# Fitting an antibody to nitrogen regulatory protein P-II

The starting design is an antibody Fv whose heavy and light chains sit on a largely helical face of bacterial nitrogen regulatory protein P-II. All structures and binding outcomes here are predicted by computation, and none comes from an assay.

Target sequence: MNEIKLHPLKKLEIILQGEHREFATDLLDRAGVKGYTIIGNLSGKGAHGMYEGHLMFNEDDVLIMIIAAVPPSLFDSLLEGFLPFFEAHSGVILVSDIQVGRLVKFMG

Starting design: VH: QVQLVQSGAEVKKPGASVKVSCKASGYTFTESYMHWVRQAPGQGLEWMGWIYPKDAITNYTQMFQGRVTMTRDTSISTAYMEVSRLRSDDTAVYYCARDPYDRRTGEYTFVWGKGTTVTVSS VL: QSALTQPPSASGSPGQSVTISCTGTSSDIGGYGAVSWYQQHPGKAPKLMIYEVSERASGVPDRFSGSKSGNTASLTVSGLQAEDEADYYCSSWTPNGYLVFGGGTKLTVL

Folding the sequences together gives this model.
């Protein structure tokens, strides 16, 4: 009988401006992260004021969130890879421990 | 065709600095990493760091932190690498290399400049 | 010392096959598929041969092939020809945004 197995991973929610999308996705790709999801048109509030996303045509000017589930063994190194970016630009990585029922796409 | 043209050979004394240029053509300069890699005589390739020219984000190997600076001028599609406080063991050929961020096209290339020889002698 | 380990030399006769190994860790080669191979003839800049473990760069003959198993990547050169005599380097991207090279292998065609 087929059952969904749950596998412990780290979830990264990487929030940054859309103009930096290719840098972030390339870093994930080169690290061997097999999949991620991008959510656009975000609105929110940061320490420096409100951010507003809409159904607009210039995605470079809006916040996006990149969601990736990564093996714990990659986690510390991935954070280190993003350090130079966050020293130069606004953004945040939200981290949670999760269990994932479809492992092959995210384990690499 | 992607082409990287590097500045000419340099002879320096210990304690000096050297700045090597790498002029790019044949691609959108701001949409690829530029790596700097050196090779001492008779030795292997040693990665020094990269710059991402769109944002001027840099990442240096820990061995070169504090001694290397990578910059660019996007108006002339040129990357620069400077090593300060040169030592004799910095004698090497210094390469720039273009590394496109999109690795999934059939067009992926990793193109090397021809190298710049830097000789540090007392 | 995150350098990848390659044998310093390899050799074969014309027409034979040679495999060059590149051993890293579970954090680089063993953890994902971003392994590249470069060929360097004396006095020349390196040239990309293989990327993404097994993809041949444009213009590279199909007698060059790449693979990996565990923490070890391999470059296989079949049907050896005189022009294959060169130094060969592997590289891997690490999750922290570094590019690391192997020490190089001098391939001799006998």

Numbering runs sequentially along each chain. Antibody residues are marked heavy or light, and the rest belong to the target.

Heavy Tyr33, Trp50, Tyr52 and Ile57 gather around Phe23. Heavy Asp99 forms a salt bridge with Arg30, while the light chain touches Arg30 and reaches across to Leu74, Ser77 and Glu80. Each new design is compared with the best so far, called the working design.

## The aromatic contacts around Phe23

Heavy Tyr33 lies against Phe23, Asp26 and Arg30 and hydrogen-bonds to Asp26. Does serine in its place make a better predicted binder? No, a poorer one, with no reliable placement on the target. Serine keeps a hydroxyl but probably lacks the reach and surface to replace the ring.

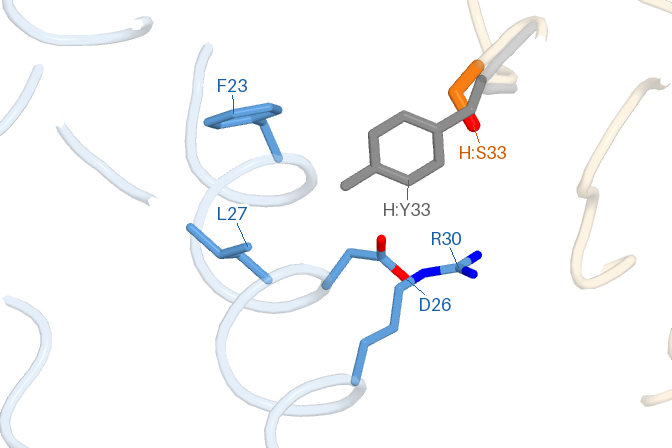
Serine in place of heavy Tyr33, overlaid on the earlier pose near Phe23, Asp26 and Arg30, with the old side chain gray, the new one orange and the target blue. Each close-up shows one of several predicted models, with close polar atoms joined by dashes; the description keeps to bonds found in a majority of the models.

Heavy Tyr52 rests on Phe23, and light Ala34 grazes Arg30. Is it bad news for predicted binding to put methionine in place of the tyrosine and aspartate in place of the alanine? Neither good nor bad. Methionine still covers Phe23, suggesting that a flexible hydrophobic chain can serve here. The aspartate finds no steady partner, and heavy Lys54 loses its hydrogen bond to the Glu19 backbone.

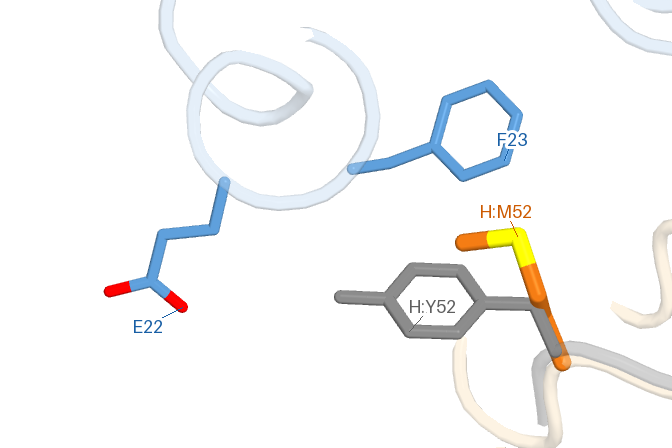
Methionine in place of heavy Tyr52, beside Glu22 and Phe23.

With histidine in place of heavy Tyr52 and glycine in place of heavy Lys54, the residues touching Phe23 and Glu19, is predicted binding stronger or weaker? Weaker, and the pose is uncertain. Polar histidine may cover Phe23 less well, or glycine may loosen the loop; the pair cannot be separated.

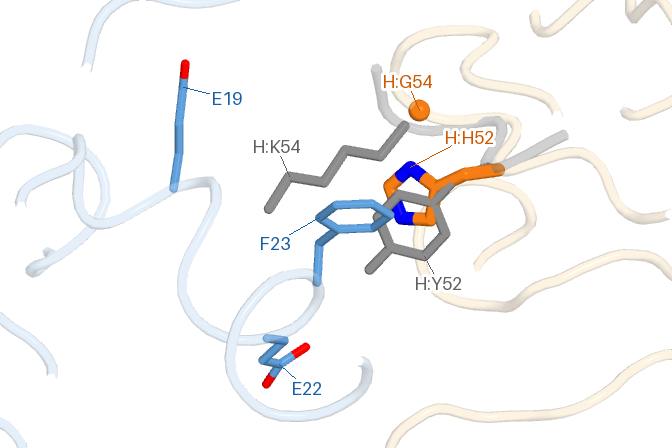
Histidine in place of heavy Tyr52 and glycine in place of heavy Lys54, near Glu19, Glu22 and Phe23.

## The hydrophobic patches and their borders

Heavy Ile57 nestles among Phe23, Pro84, Phe85 and His89, while light Pro95 meets Ala31, Leu74 and Ser77. Do phenylalanine in place of the isoleucine and tryptophan in place of the proline improve predicted binding? No, it is far poorer, without a dependable pose. Either large ring could crowd its site.

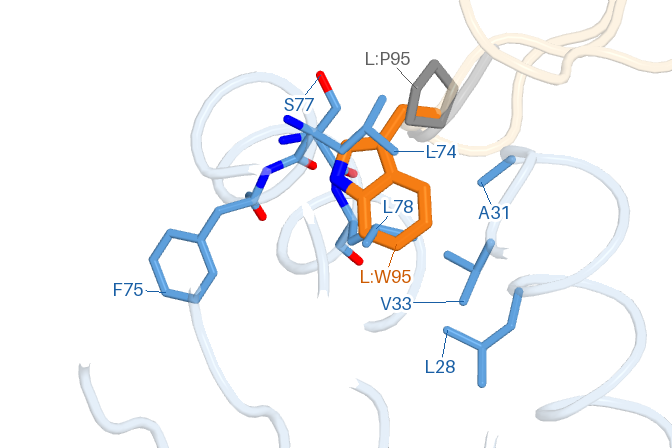
Tryptophan in place of light Pro95, overlaid on the earlier pose near Ala31, Leu74, Ser77 and Leu78.

Light Tyr32 leans on Gly32. Is methionine in its place bad news for predicted binding? It makes little difference. Methionine keeps that contact and also reaches Lys34, so a ring seems optional.

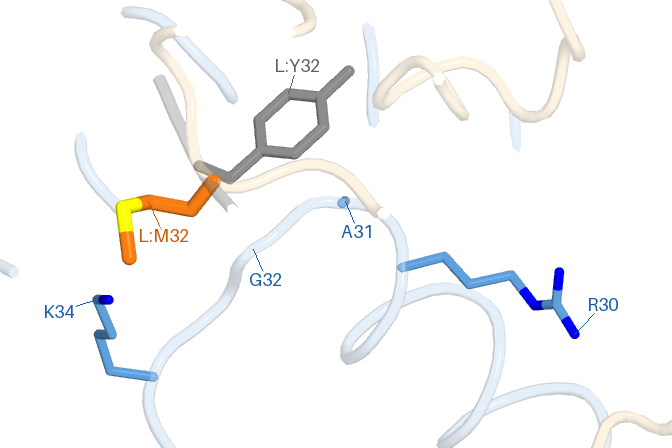
Methionine in place of light Tyr32, near Gly32 and Lys34.

Heavy Pro100 hydrogen-bonds to Arg30 through its backbone. With aspartate in its place, and proline in place of heavy Ile57 beside Phe23 and Phe85, would you expect stronger or weaker binding? The prediction is much weaker, and no clear pose emerges. Proline may distort its loop, or aspartate may sit badly near acidic Asp26.

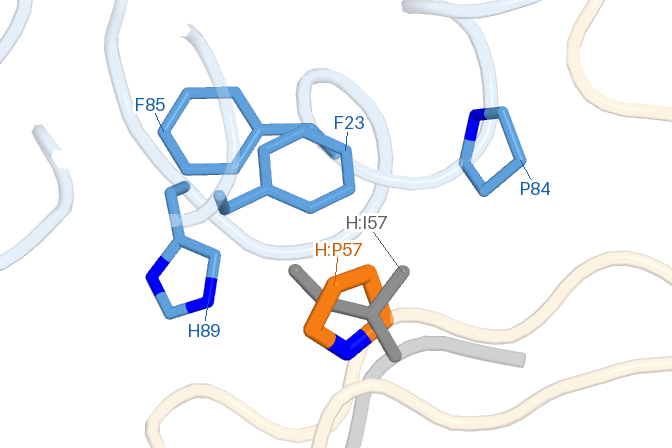
Proline in place of heavy Ile57, near Phe23, Pro84, Phe85 and His89.

Light Trp93 lies against Arg30. Does glutamine in its place give a better predicted binder? No, a poorer one whose position is in doubt. Aromatic faces pair well with arginine's flat, charged tip, which glutamine probably cannot cover as well.

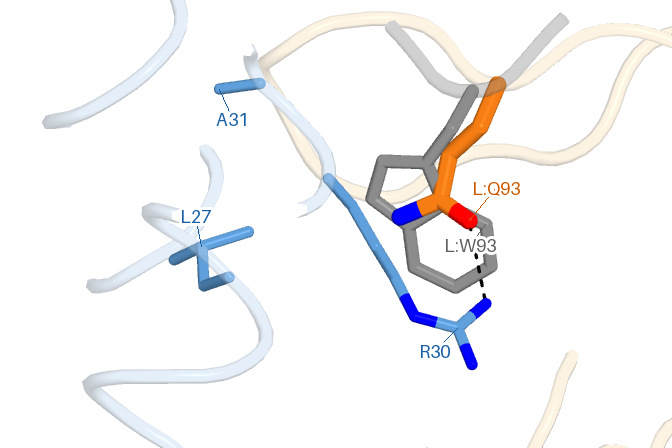
Glutamine in place of light Trp93, near Leu27, Arg30 and Ala31.

Heavy Thr58 just brushes Pro84, at the edge of the patch that heavy Ile57 fills. Do methionine in place of the isoleucine and valine in place of the threonine harm predicted binding? They neither harm nor help. Methionine keeps Phe23, Phe85 and His89 but lets go of Pro84, which valine only skims. A pliable hydrophobic chain seems acceptable, and the starting design remains the working design.

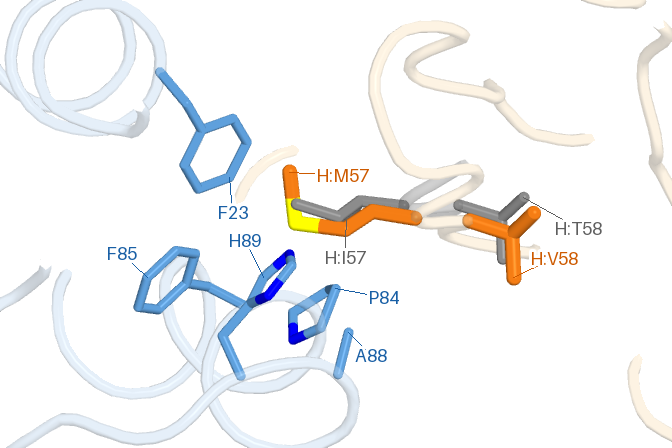
Methionine in place of heavy Ile57 and valine in place of heavy Thr58, near Phe23, Pro84, Phe85 and His89.

## The charged helix and neighbouring loops

Heavy Tyr101 rests on Asp26, and light Gly97 grazes Leu27 and Gly81. With arginine in place of the tyrosine and alanine in place of the glycine, is predicted binding stronger or weaker? Stronger, and both enter the working design. The arginine keeps the Asp26 contact and forms a salt bridge with Glu22. Heavy Arg103 escapes its like-charge encounter with Arg30 and pairs with Asp29. Charge matching is a plausible reason, though the alanine, still barely in contact, may contribute.

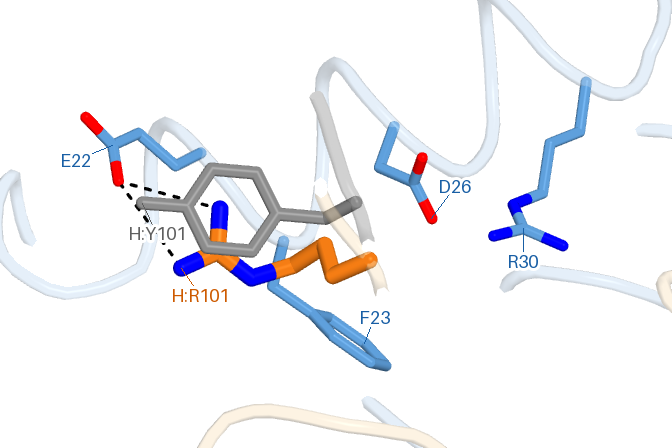
Arginine in place of heavy Tyr101, near Glu22, Asp26 and Arg30.

Light Tyr32 touches Gly32, and light Pro95 touches Leu74 and Ser77. Do phenylalanine in place of the tyrosine and valine in place of the proline make a better predicted binder? No, the designs are on par. Both keep those contacts and valine adds Leu78, but heavy Arg103 leaves Asp29 for Arg30, perhaps offsetting any gain.

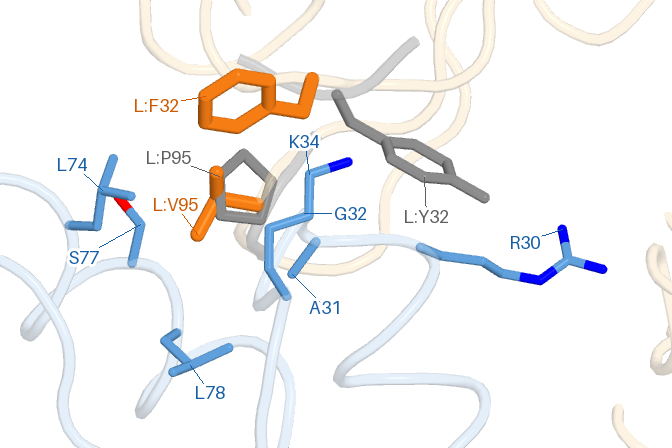
Valine in place of light Pro95 and phenylalanine in place of light Tyr32, near Gly32, Leu74, Ser77 and Leu78.

Light Gly31 has no steady contact. Is alanine in its place, with arginine in place of light Pro95 by Leu74 and Ser77, bad news for predicted binding? Yes. The alanine hardly reaches the target, while the arginine hydrogen-bonds to the Ala31 backbone and retains Leu74 but loses Ser77. Heavy Arg103 again gives up Asp29. A long, charged chain may suit this largely nonpolar spot poorly, though neither substitution is isolated.

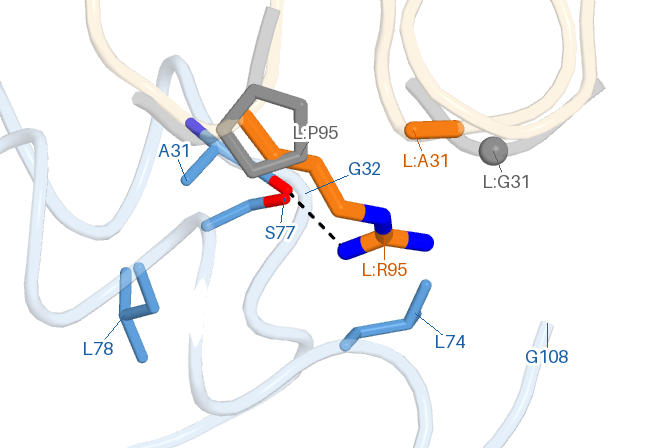
Arginine in place of light Pro95 and alanine in place of light Gly31, near Ala31, Gly32, Leu74 and Ser77.

Heavy Ala56 also lacks a steady contact. Does asparagine in its place strengthen or weaken predicted binding? It strengthens it and joins the working design. Asparagine only brushes Ala88, so the effect is probably indirect. Heavy Lys54 takes over the Glu22 salt bridge from heavy Arg101, while heavy Asp55 settles against His20 and now bonds to His89 through backbone.

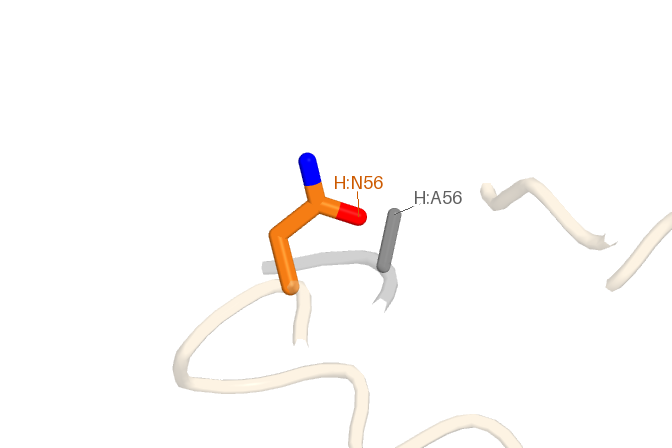
Asparagine in place of heavy Ala56, with no target residue close enough to draw.

## Around Ala31 and Arg30

Light Pro95 now contacts Ala31, Leu74 and Ser77. Does tryptophan in its place, this time alone, give a better predicted binder? No, a poorer one, despite added contacts with Val33 and Leu78 and a hydrogen bond to the Ala31 backbone. The contacts do not explain the loss; the bulk may strain the loop.

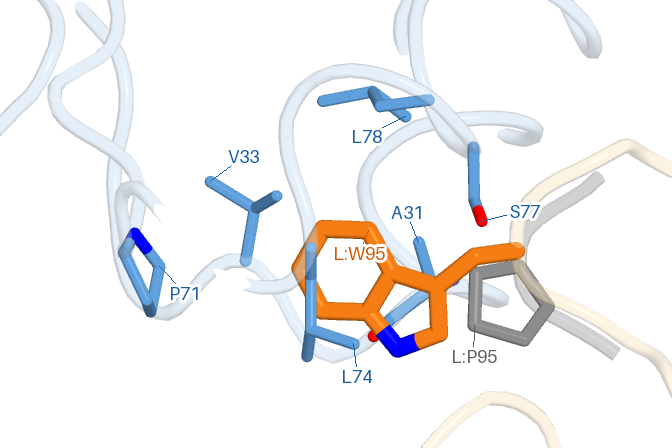
Tryptophan in place of light Pro95, near Ala31, Val33, Leu74 and Leu78.

Light Trp93 still lies against Arg30. Is glutamine in its place bad news for this working design? Yes, predicted binding falls sharply. Glutamine hydrogen-bonds to Arg30, but that apparently cannot replace a broad aromatic face.

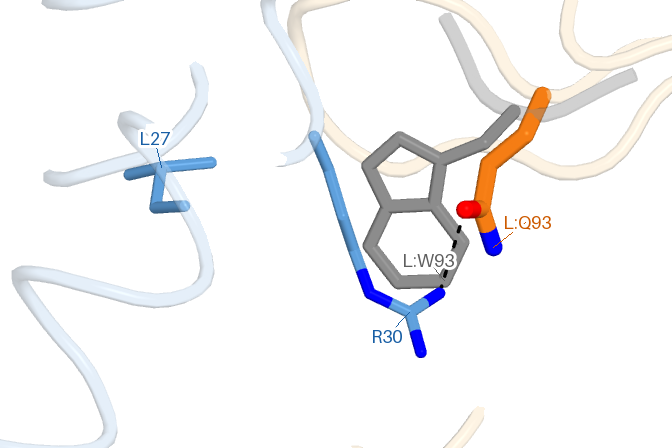
Glutamine in place of light Trp93, near Leu27 and Arg30.

Heavy Pro100 retains its backbone bond to Arg30, and light Tyr98 has no steady contact. With tyrosine in place of the proline and lysine in place of light Tyr98, is predicted binding stronger or weaker? Stronger, and both are kept. The new tyrosine scarcely meets Arg30, and the lysine finds no lasting partner. Heavy Arg101, however, moves off Glu22 to form salt bridges with Asp26 and Asp29, while heavy Tyr33 keeps its hydrogen bond to Asp26 but no longer packs against it. Either substitution might help by repositioning the loops.

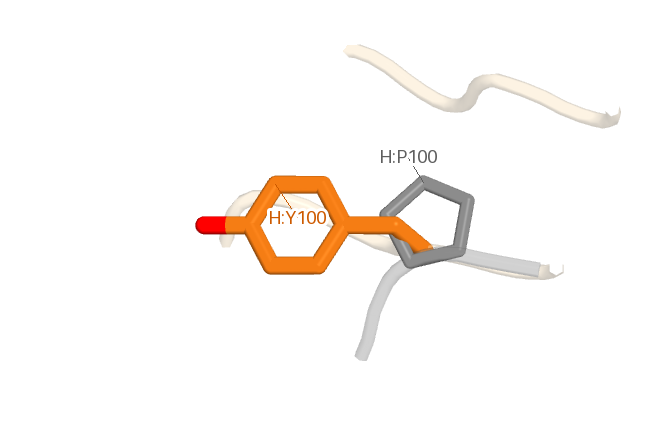
Tyrosine in place of heavy Pro100, with no target residue close enough to draw.

## What the target wants

The best design carries heavy Asn56, Tyr100 and Arg101 with light Ala97 and Lys98. It is predicted to bind far better than the start, with a confidently modelled interface.

Final design: VH: QVQLVQSGAEVKKPGASVKVSCKASGYTFTESYMHWVRQAPGQGLEWMGWIYPKDNITNYTQMFQGRVTMTRDTSISTAYMEVSRLRSDDTAVYYCARDYRDRRTGEYTFVWGKGTTVTVSS VL: QSALTQPPSASGSPGQSVTISCTGTSSDIGGYGAVSWYQQHPGKAPKLMIYEVSERASGVPDRFSGSKSGNTASLTVSGLQAEDEADYYCSSWTPNAKLVFGGGTKLTVL

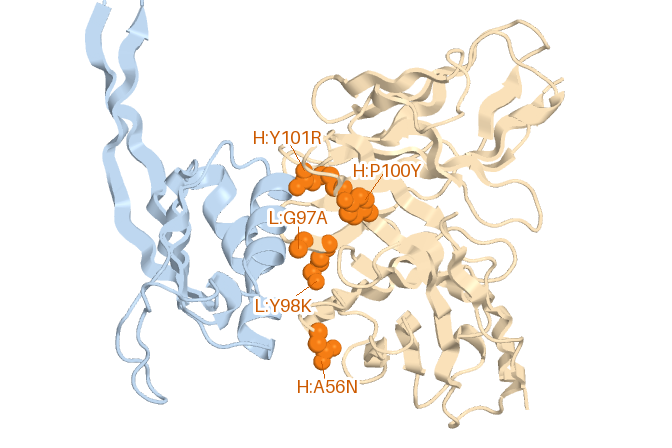
The final complex, with the target pale blue, the binder pale orange and the side chains that differ from the start as orange spheres.

The predictions favor hydrophobic cover for Phe23 from heavy Tyr33, Trp50, Tyr52 and Ile57, with methionine tolerated at the last two. Around Arg30 they favor aromatic light Trp93 and acidic heavy Asp99. The acidic stretch of Glu22, Asp26 and Asp29 appears to suit positive side chains, supplied by heavy Lys54, Arg101 and Arg103. Asparagine is preferred to alanine at heavy 56, and a compact nonpolar residue suits light 95, while light 32 accepts several hydrophobic side chains.

The predictions argue against small or polar replacements for heavy Tyr33 and light Trp93, and against bulk at light 95, even when it adds contacts. Phenylalanine or proline at heavy 57 also deserves caution, although each appears only alongside another substitution.